Mutations in a nanobody directed at a response regulator receiver domain

The site posed the problem of covering a greasy surface without mishandling the charges around it. On the target, a response regulator receiver domain-containing protein from Catalinimonas alkaloidigena, helices presented methionine, isoleucine and aromatic side chains beside a loop bearing lysines. The binder was a nanobody (VHH) of 117 residues. All structures and binding effects described here were computed, and none was measured.

Target sequence: MKKLRTILIIDDDPIFTEMATMIIKHWQLSEHVISALNGKEGLALLQKYCGADPSSLCPDLILLDINMPVMNGFEFLEEFQHLAFVETPQVIVCTSSQELYDLEKVQKLGVIGNMGKPFKPAKLQEIMEAWEHQHNL

Starting nanobody sequence: QVQLQESGGGLVQPGGSLRLSCAASGSTSSFYVMGWYRQAPGKQRELVAAIFWDGGPSYADSVKGRFTISRDNAKNTVYLQMNSLKPEDTAVYYCTAEDDYSDDQYWGQGTQVTVSS

Predicted complex (target, then binder):
């Protein structure tokens, strides 16, 4: 996979986010990692960094948890669809294996894949390489 | 099945050292990553250090240069050498492990580290 510019992790669990950040940095999967504790904070970061002249902190990938307080992952995805981007961030749903969610609903909202927790870089690489291949990258 | 057993906690003066150990039992599977979290009273649990299967370590900024993580794969054990201890290092320290074959993160029971002022 191509090295990412910025990964945004939207997840209310700092145990997951801290370890995922260390893994991403250790394997140099992205130049930057930023995080939000819920969908509302995630949207605020996107609006802050992803305007007409995007910052280097505007993510090219979002790792999105579904079950969060304030604004859950489904609610985030619905609002995300209405934002305008110079380059649209790709979304991967990242949630625990014990949680049930509607995969068909998630796919209709334009995510490029899903993966479980804990964060595994080989799974991220697999999803990103398949997506890059399908889009002639 | 996988059980993590921490040891080596205790009471130490500022500037002192402690070595934590965490032995895994119940499986001979290699772990993709092993690490240490800590939780001070009234605070959230935070990541301290991790060591990956390739032997590469990673540290939180607050402990970098003072703590060293290592692993002994023959004993399925991870160590945390804590030097130059400060009162703010006082916490319960929890061992973790994640394997290649499950979506589970395993946890030990915790060991208390107290750095008296």
């Amino acid at each position: 996979m191509k090295k990412l510019r910025t990964i945004l992790i939207i997840d209310d669990d700092p145990i997951f986010t801290e370890m995922a950040t260390m893994i991403i940095k250790h394997w140099q999967l992205s130049e930057h990692v930023i995080s939000a504790l819920n969908g509302k904070e995630g949207l605020a970061l996107l609006q802050k960094y992803c305007g007409a002249d995007p910052s280097s902190l505007c993510p090219d990938l979002i790792l999105l948890d579904i079950n969060m307080p304030v604004m859950n992952g489904f609610e985030f995805l619905e609002e995300f669809q209405h934002l305008a981007f110079v380059e649209t961030p790709q979304v991967i749903v990242c949630t625990s294996s014990q949680e049930l969610y509607d995969l068909e609903k998630v796919q209709k909202l334009g995510v490029i894949g899903n993966m479980g927790k804990p964060f595994k870089p080989a799974k991220l690489q697999e999803i990103m390489e398949a997506w890059e291949h399908q889009h002639n990258l | 099945q996988v059980q993590l057993q921490e040891s080596g906690g205790g009471l130490v003066q500022p500037g002192g050292s402690l070595r934590l150990s965490c032995a895994a039992s119940g499986s001979t599977s290699s772990f993709y990553v092993m690490g240490w979290y800590r939780q001070a009273p009234g605070k959230q649990r935070e990541l301290v250090a991790a060591i990956f299967w390739d032997g590469g370590p990673s540290y939180a900024d607050s402990v970098k240069g003072r703590f060293t993580i290592s692993r002994d794969n023959a004993k399925n054990t991870v160590y945390l050498q804590m030097n130059s201890l400060k009162p703010e290092d006082t916490a319960v320290y929890y061992c973790t492990a994640e394997d290649d074959y499950s979506d589970d993160q395993y946890w030990g029971q915790g060991t208390q580290v107290t750095v008296s002022s």

Residues are numbered sequentially along each chain, without an antibody numbering scheme. In the starting model, the nanobody's framework residues Tyr37, Arg45, Leu47 and Trp107 covered the target's Ile15, Glu18, Met19 and Met22. Of its three binding loops, CDR1 reached the target's Met19, CDR2 lay along the helical surface from Met19 to Trp27, and CDR3 met the loop around Pro118 and Lys120. Each variant was built from and compared with the best design so far, called the template. All mutations were in the nanobody.

Mutating Glu98 to Lys gave a variant that, if tested, should come out far behind the template. This CDR3 glutamate had rested against the target's Pro118, and with lysine the complex could not be modelled reliably. A positive charge may have been unwelcome near the target's Lys117 and Lys120.

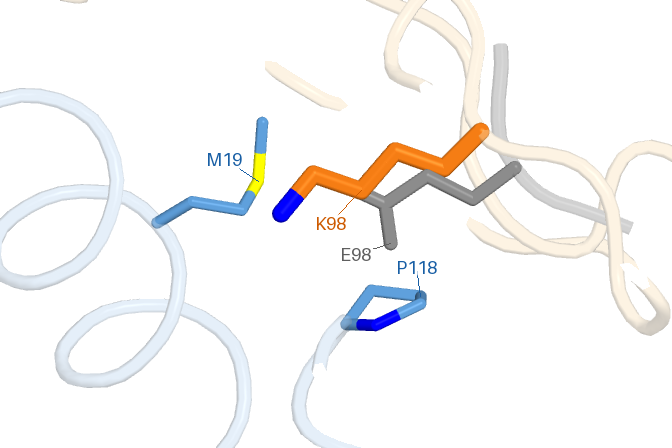
Glu98 to Lys near the target's Met19 and Pro118, with the old side chain in gray, the new one in orange and target residues in blue. Each close-up shows one of several predicted models, with close polar atoms joined by dashes; the text goes by what most predictions agree on, which may be fewer bonds.

Mutating Gly56 to Leu and Pro57 to Ser was predicted to leave the template much the better binder. In CDR2, Gly56 had only grazed the target's His26, and Pro57 had made no consistent contact. The variant found no dependable binding position. Glycine and proline both shape backbone turns, so the loop may have been disturbed.

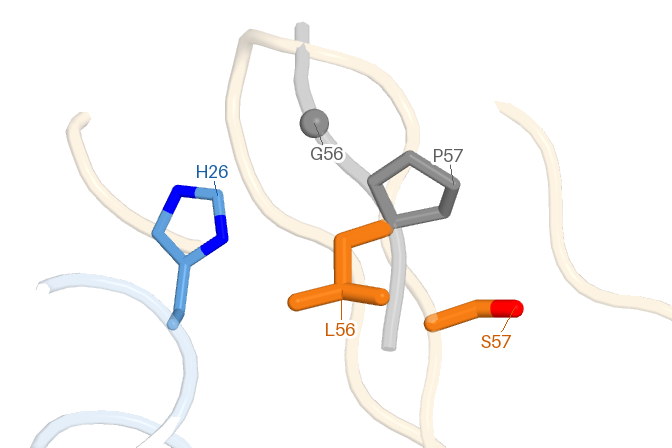
Gly56 to Leu and Pro57 to Ser, with the target's His26.

With Val33 to Trp, the binder likely ranked below the template. The new CDR1 side chain touched the target's Met19, as valine had, but the binder's Leu47 and Ala50 lost their contacts with that methionine. The bulky indole appeared to crowd a space that smaller side chains had shared.

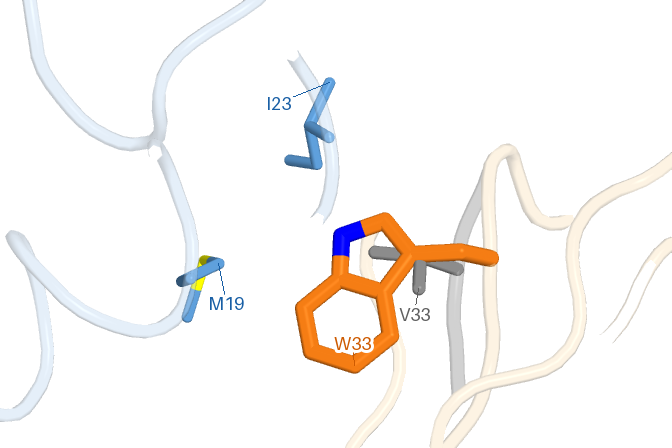
Val33 to Trp, with the target's Met19 and Ile23.

The interface formed after mutating Tyr32 to Met and Phe52 to Met was predicted to be far worse than the template's. Tyr32 in CDR1 had brushed the target's Ile23 and Pro121, while Phe52 in CDR2 had pressed against Ile23 and His26. No reliable complex emerged. Flexible methionines may have been poor substitutes for flat rings, although neither change was examined alone.

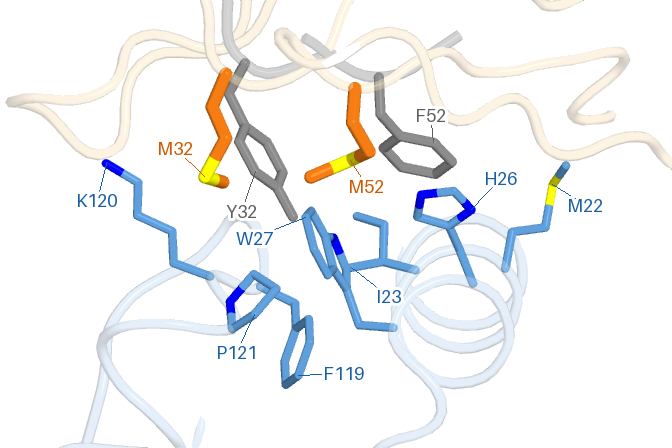
Tyr32 to Met and Phe52 to Met, with target residues including Ile23, His26, Trp27 and Pro121.

For the variant combining Tyr32 to Val with Gly56 to Gln, predicted affinity fell steeply. Valine lost the tyrosine's light contacts with the target's Ile23 and Pro121, whereas glutamine lay more fully against His26 than glycine had. The short valine may have left a gap, but the loss could not be assigned to either mutation.

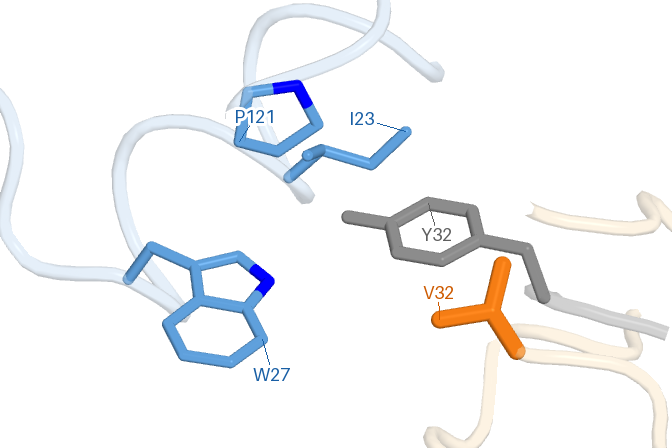
Tyr32 to Val, with the target's Ile23, Trp27 and Pro121.

Mutating Phe52 to Asn and Asp104 to Asn produced a variant expected to finish well behind the template. Its placement on the target was uncertain. Asp104 in CDR3 had only skimmed the target's Pro118, so the more plausible cause was the small polar amide replacing the ring against Ile23 and His26, though the pairing left this unproven.

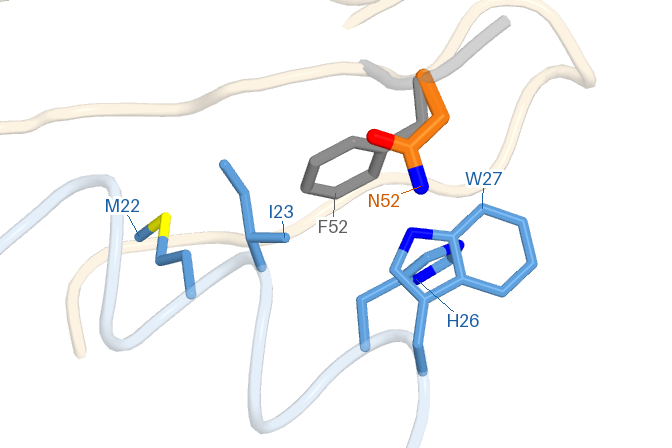
Phe52 to Asn, laid onto the earlier design's pose, with the target's Met22, Ile23, His26 and Trp27.

Mutating Tyr101 to Asp and Asp104 to Val was predicted to outperform the template, and both mutations were carried forward. These CDR3 positions remained at the margin, with 101 just reaching the target's Lys120 and 104 just reaching Pro118. Elsewhere, the binder's Tyr32 gained contact with the target's Trp27. An acid near lysine and a nonpolar group near proline were chemically reasonable, but the local contacts did not explain the gain.

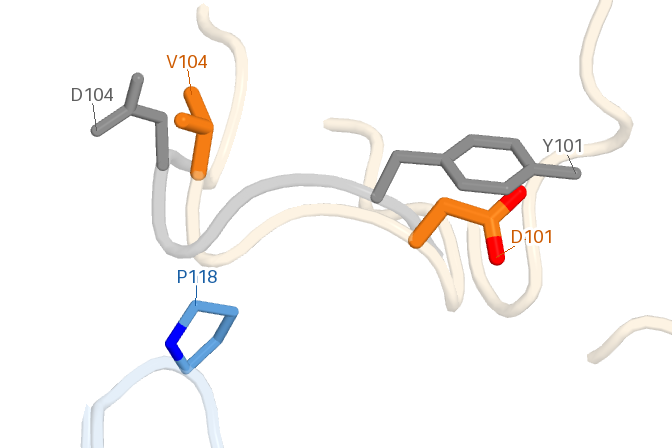
Tyr101 to Asp and Asp104 to Val, with the target's Pro118.

With Glu98 to Leu, the binder likely ranked above the template, and this variant took its place. Leucine kept the contact with the target's Pro118 and also reached Met19. The binder's Val33 gained contact with the target's Ile23. The binder's Tyr32 gave up Ile23 and a hydrogen bond to Trp27, instead bonding to the backbone of the target's Phe119 and lying against Lys120. Together with the lysine result, this suggested that position 98 faced a nonpolar patch better served by hydrocarbon than by either charge.

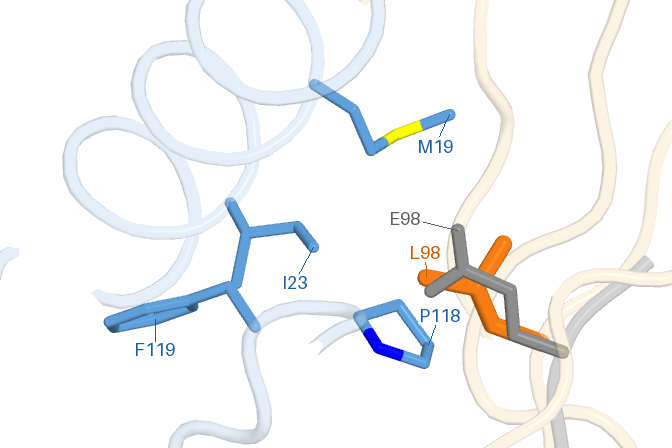
Glu98 to Leu, with the target's Met19, Ile23, Pro118 and Phe119.

Phe52 to Leu gave a predicted interface far poorer than the template's. In this template, phenylalanine spanned the target's Met22, Ile23, His26 and Trp27, whereas leucine retained only His26 and Trp27. This lone mutation indicated that hydrophobicity was not enough, and that the breadth of the ring was probably needed to cover the helix.

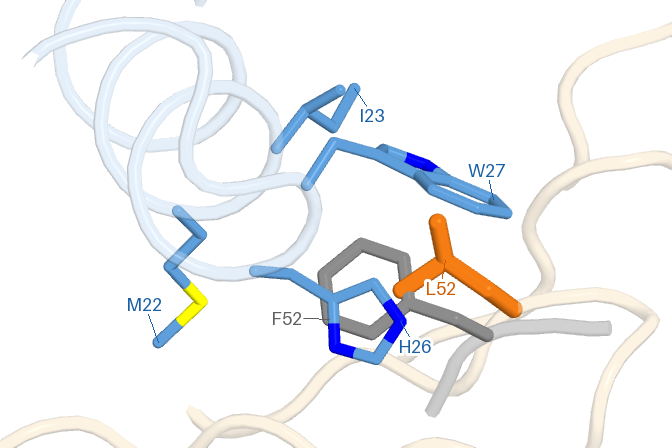
Phe52 to Leu, with the target's Met22, Ile23, His26 and Trp27.

For the variant with Phe52 to Arg and Asp100 to Gly, computed affinity dropped sharply. No trustworthy binding geometry was obtained. Arginine put a charge where the ring had covered the target's largely nonpolar helix face, and glycine may have loosened the CDR3 backbone that had hydrogen-bonded to the target's Lys120. Either could have contributed.

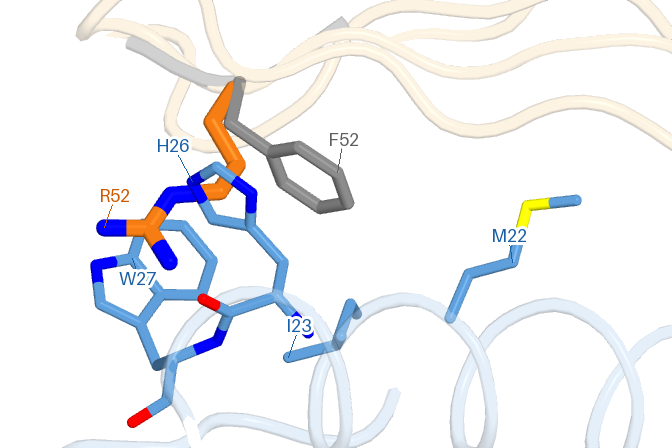
Phe52 to Arg, laid onto the earlier design's pose, with the target's Met22, Ile23, His26 and Trp27.

If tested, Asp99 to Ser should come out about level with the template, which was retained. Both side chains at this CDR3 position made only glancing contact with the target's Lys120, suggesting that the charge contributed little.

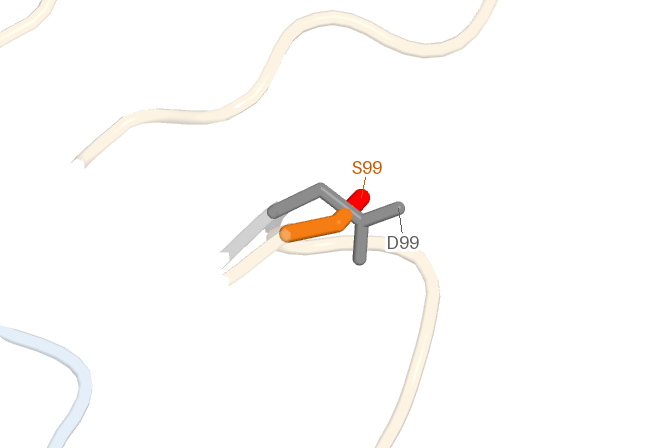
Asp99 to Ser, with no target residue close enough to be drawn.

Mutating Gly56 to Gln and Ser58 to His was expected to leave the template the better binder. Glutamine lay against the target's His26 and hydrogen-bonded to it, while histidine kept the serine's contact with Met22. However, the binder's Leu47 and Ala50 lost the target's Met19, and its Tyr32 no longer rested on Lys120. The added bulk in CDR2 may have shifted the nanobody, costing more than the new bond supplied.

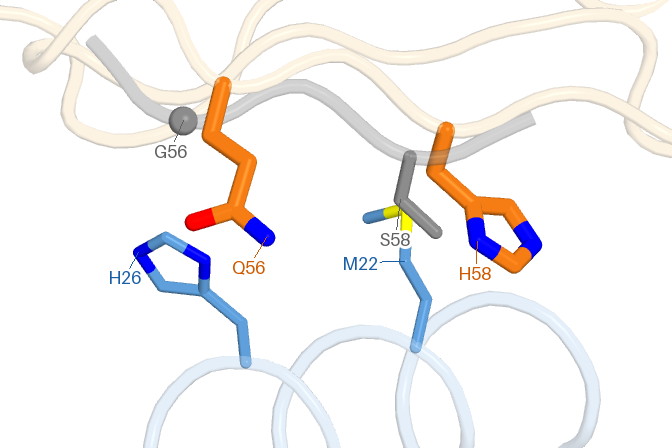
Ser58 to His and Gly56 to Gln, with the target's Met22 and His26.

With Gly56 to Leu alone, the binder likely ranked alongside the template, and the mutation was not kept. Leucine made fuller contact with the target's His26 to no evident benefit. Glycine was therefore apparently dispensable, which cast suspicion on Pro57 to Ser in the earlier pair, although the template had changed since then.

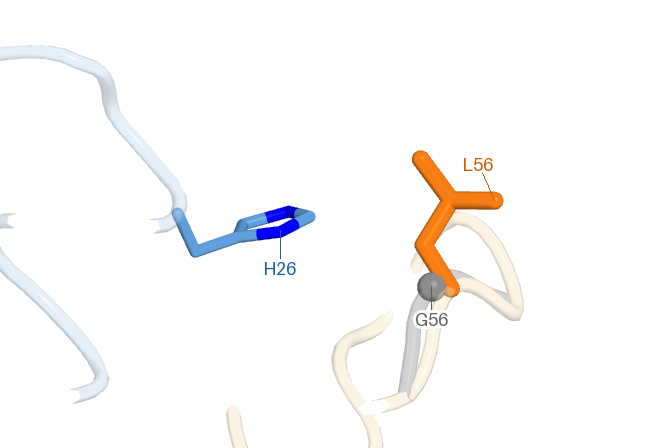
Gly56 to Leu, with the target's His26.

The interface with Asp54 to Ser and Asp100 to Glu was predicted to be about as good as the template's, and neither mutation was adopted. Serine lost the CDR2 hydrogen bond to the target's His26, while glutamate preserved the backbone bond to Lys120. Unless the two effects cancelled, the His26 bond was worth little, and position 100 tolerated a longer acid.

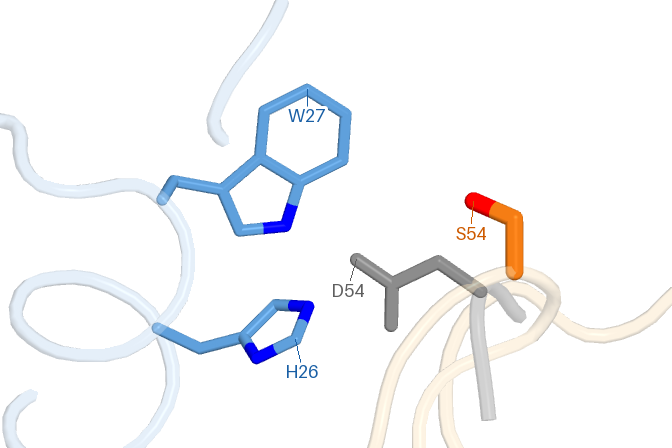
Asp54 to Ser, with the target's His26 and Trp27.

For the Asp99 to Asn variant, predicted affinity stayed roughly level, and the template stood. Asparagine remained at the fringe of the target's Lys120, as aspartate had. Like the serine result, this implied that no acid was needed here.

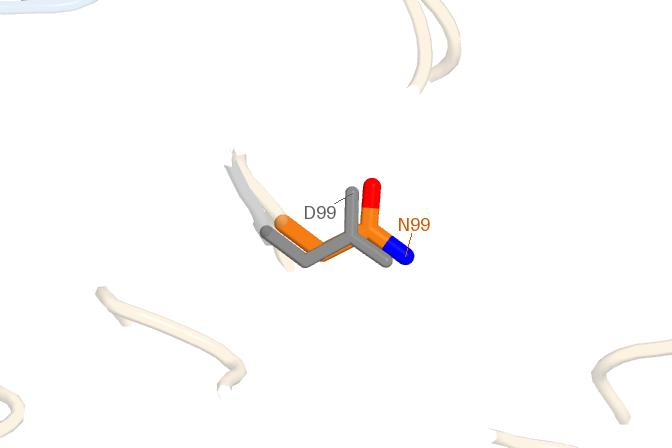
Asp99 to Asn, with no target residue close enough to be drawn.

Asp103 to Arg yielded a variant expected to trail the template by a wide margin. The CDR3 aspartate had formed a salt bridge with the target's Lys120, whereas arginine merely brushed Gly116, Lys117, Pro118 and Lys120. The reversal removed an ion pair and probably added repulsion from the lysines. In contrast to Asp99, this acid had a direct partner.

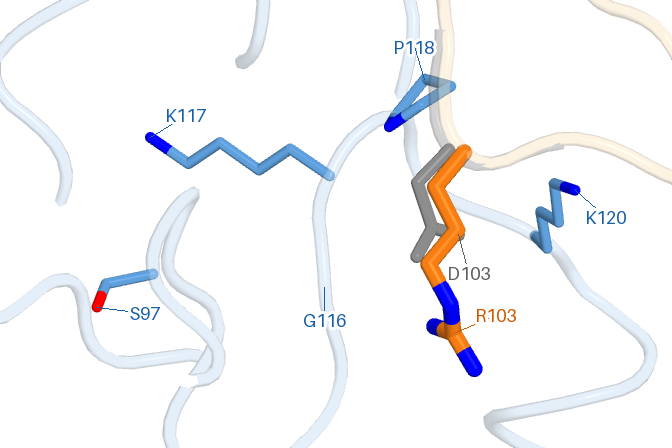
Asp103 to Arg, with the target's Ser97, Gly116, Lys117, Pro118 and Lys120.

Mutating Trp53 to Ser and Ser58 to Gly was predicted to surpass the template, and both mutations were carried forward. In CDR2, Trp53 had made no lasting contact, while its replacement lightly touched the target's Trp27. Glycine drew back from Met22, and the binder's Asp54 settled against the target's His26. Smaller residues may have let the loop sit more comfortably, but their separate effects were not resolved.

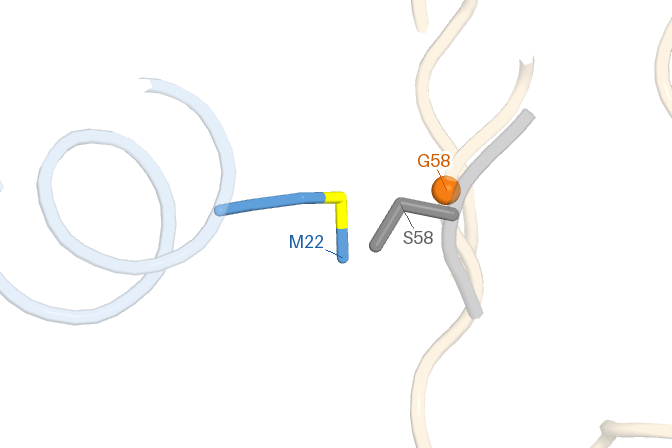
Ser58 to Gly, with the target's Met22.

With Ser53 to Thr, the binder likely ranked about even with the template, which was kept. Threonine, like serine, only skimmed the target's Trp27. The binder's Asp54 traded close contact with the target's His26 for Trp27, while its Phe52 lost contact with Trp27. The added methyl seemed to redistribute contacts without improving them.

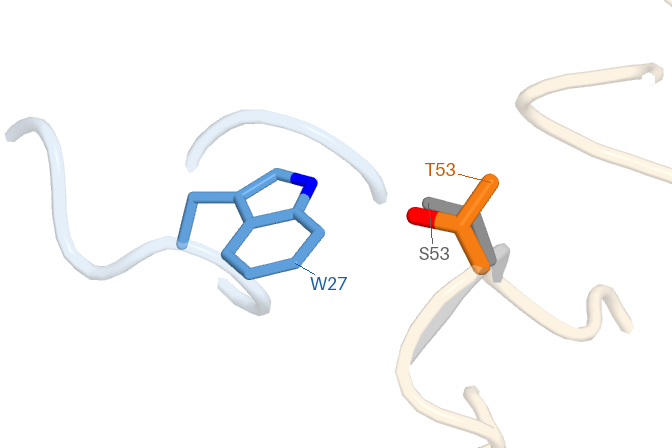
Ser53 to Thr, with the target's Trp27.

The best design overall carried Trp53 to Ser, Ser58 to Gly, Glu98 to Leu, Tyr101 to Asp and Asp104 to Val. It was predicted to bind far better than the starting nanobody, and its interface was modelled with confidence.

Final nanobody sequence: QVQLQESGGGLVQPGGSLRLSCAASGSTSSFYVMGWYRQAPGKQRELVAAIFSDGGPGYADSVKGRFTISRDNAKNTVYLQMNSLKPEDTAVYYCTALDDDSDVQYWGQGTQVTVSS

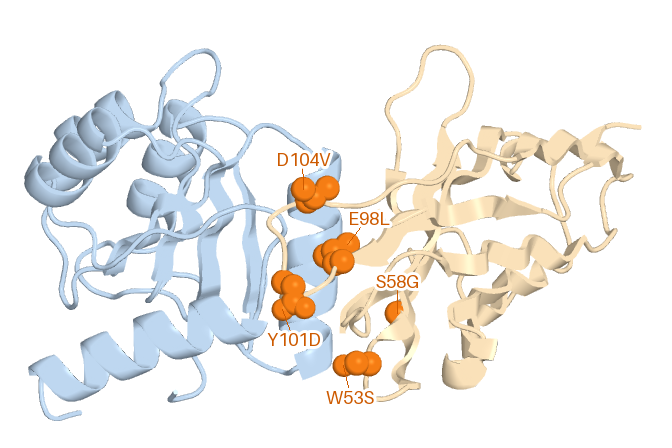
The whole final complex, with the target in pale blue, the binder in pale orange and the side chains that differ from the start as orange spheres.

Overall, the predictions favored a close nonpolar fit over the target's helices and an acid facing its lysine-bearing loop. The clearest preferences in the binder were for the phenylalanine ring at 52 across the target's Met22, Ile23, His26 and Trp27, leucine at 98 between Met19 and Pro118, compact valine at 33 against Met19 and Ile23, and aspartate at 103 paired with Lys120. The binder's Tyr32 and the backbone at 100 and 102 supplied hydrogen bonds to the target's loop, though Tyr32 was never mutated alone. Framework residues Tyr37, Arg45, Leu47 and Trp107, with Ala50 in CDR2, covered the target's surface around Ile15 and Met19 and were not varied.

The models also favored small residues at binder positions 53 and 58, and Asp101 with Val104, each supported only as a pair. They were largely indifferent to the changes tried at 99, and extra contact with the target's His26 brought no evident reward. They argued against a positive charge at 98 or 103, replacing the ring at 52, bulk that displaced the binder's contacts with the target's Met19 and, more tentatively, removing the binder's Pro57.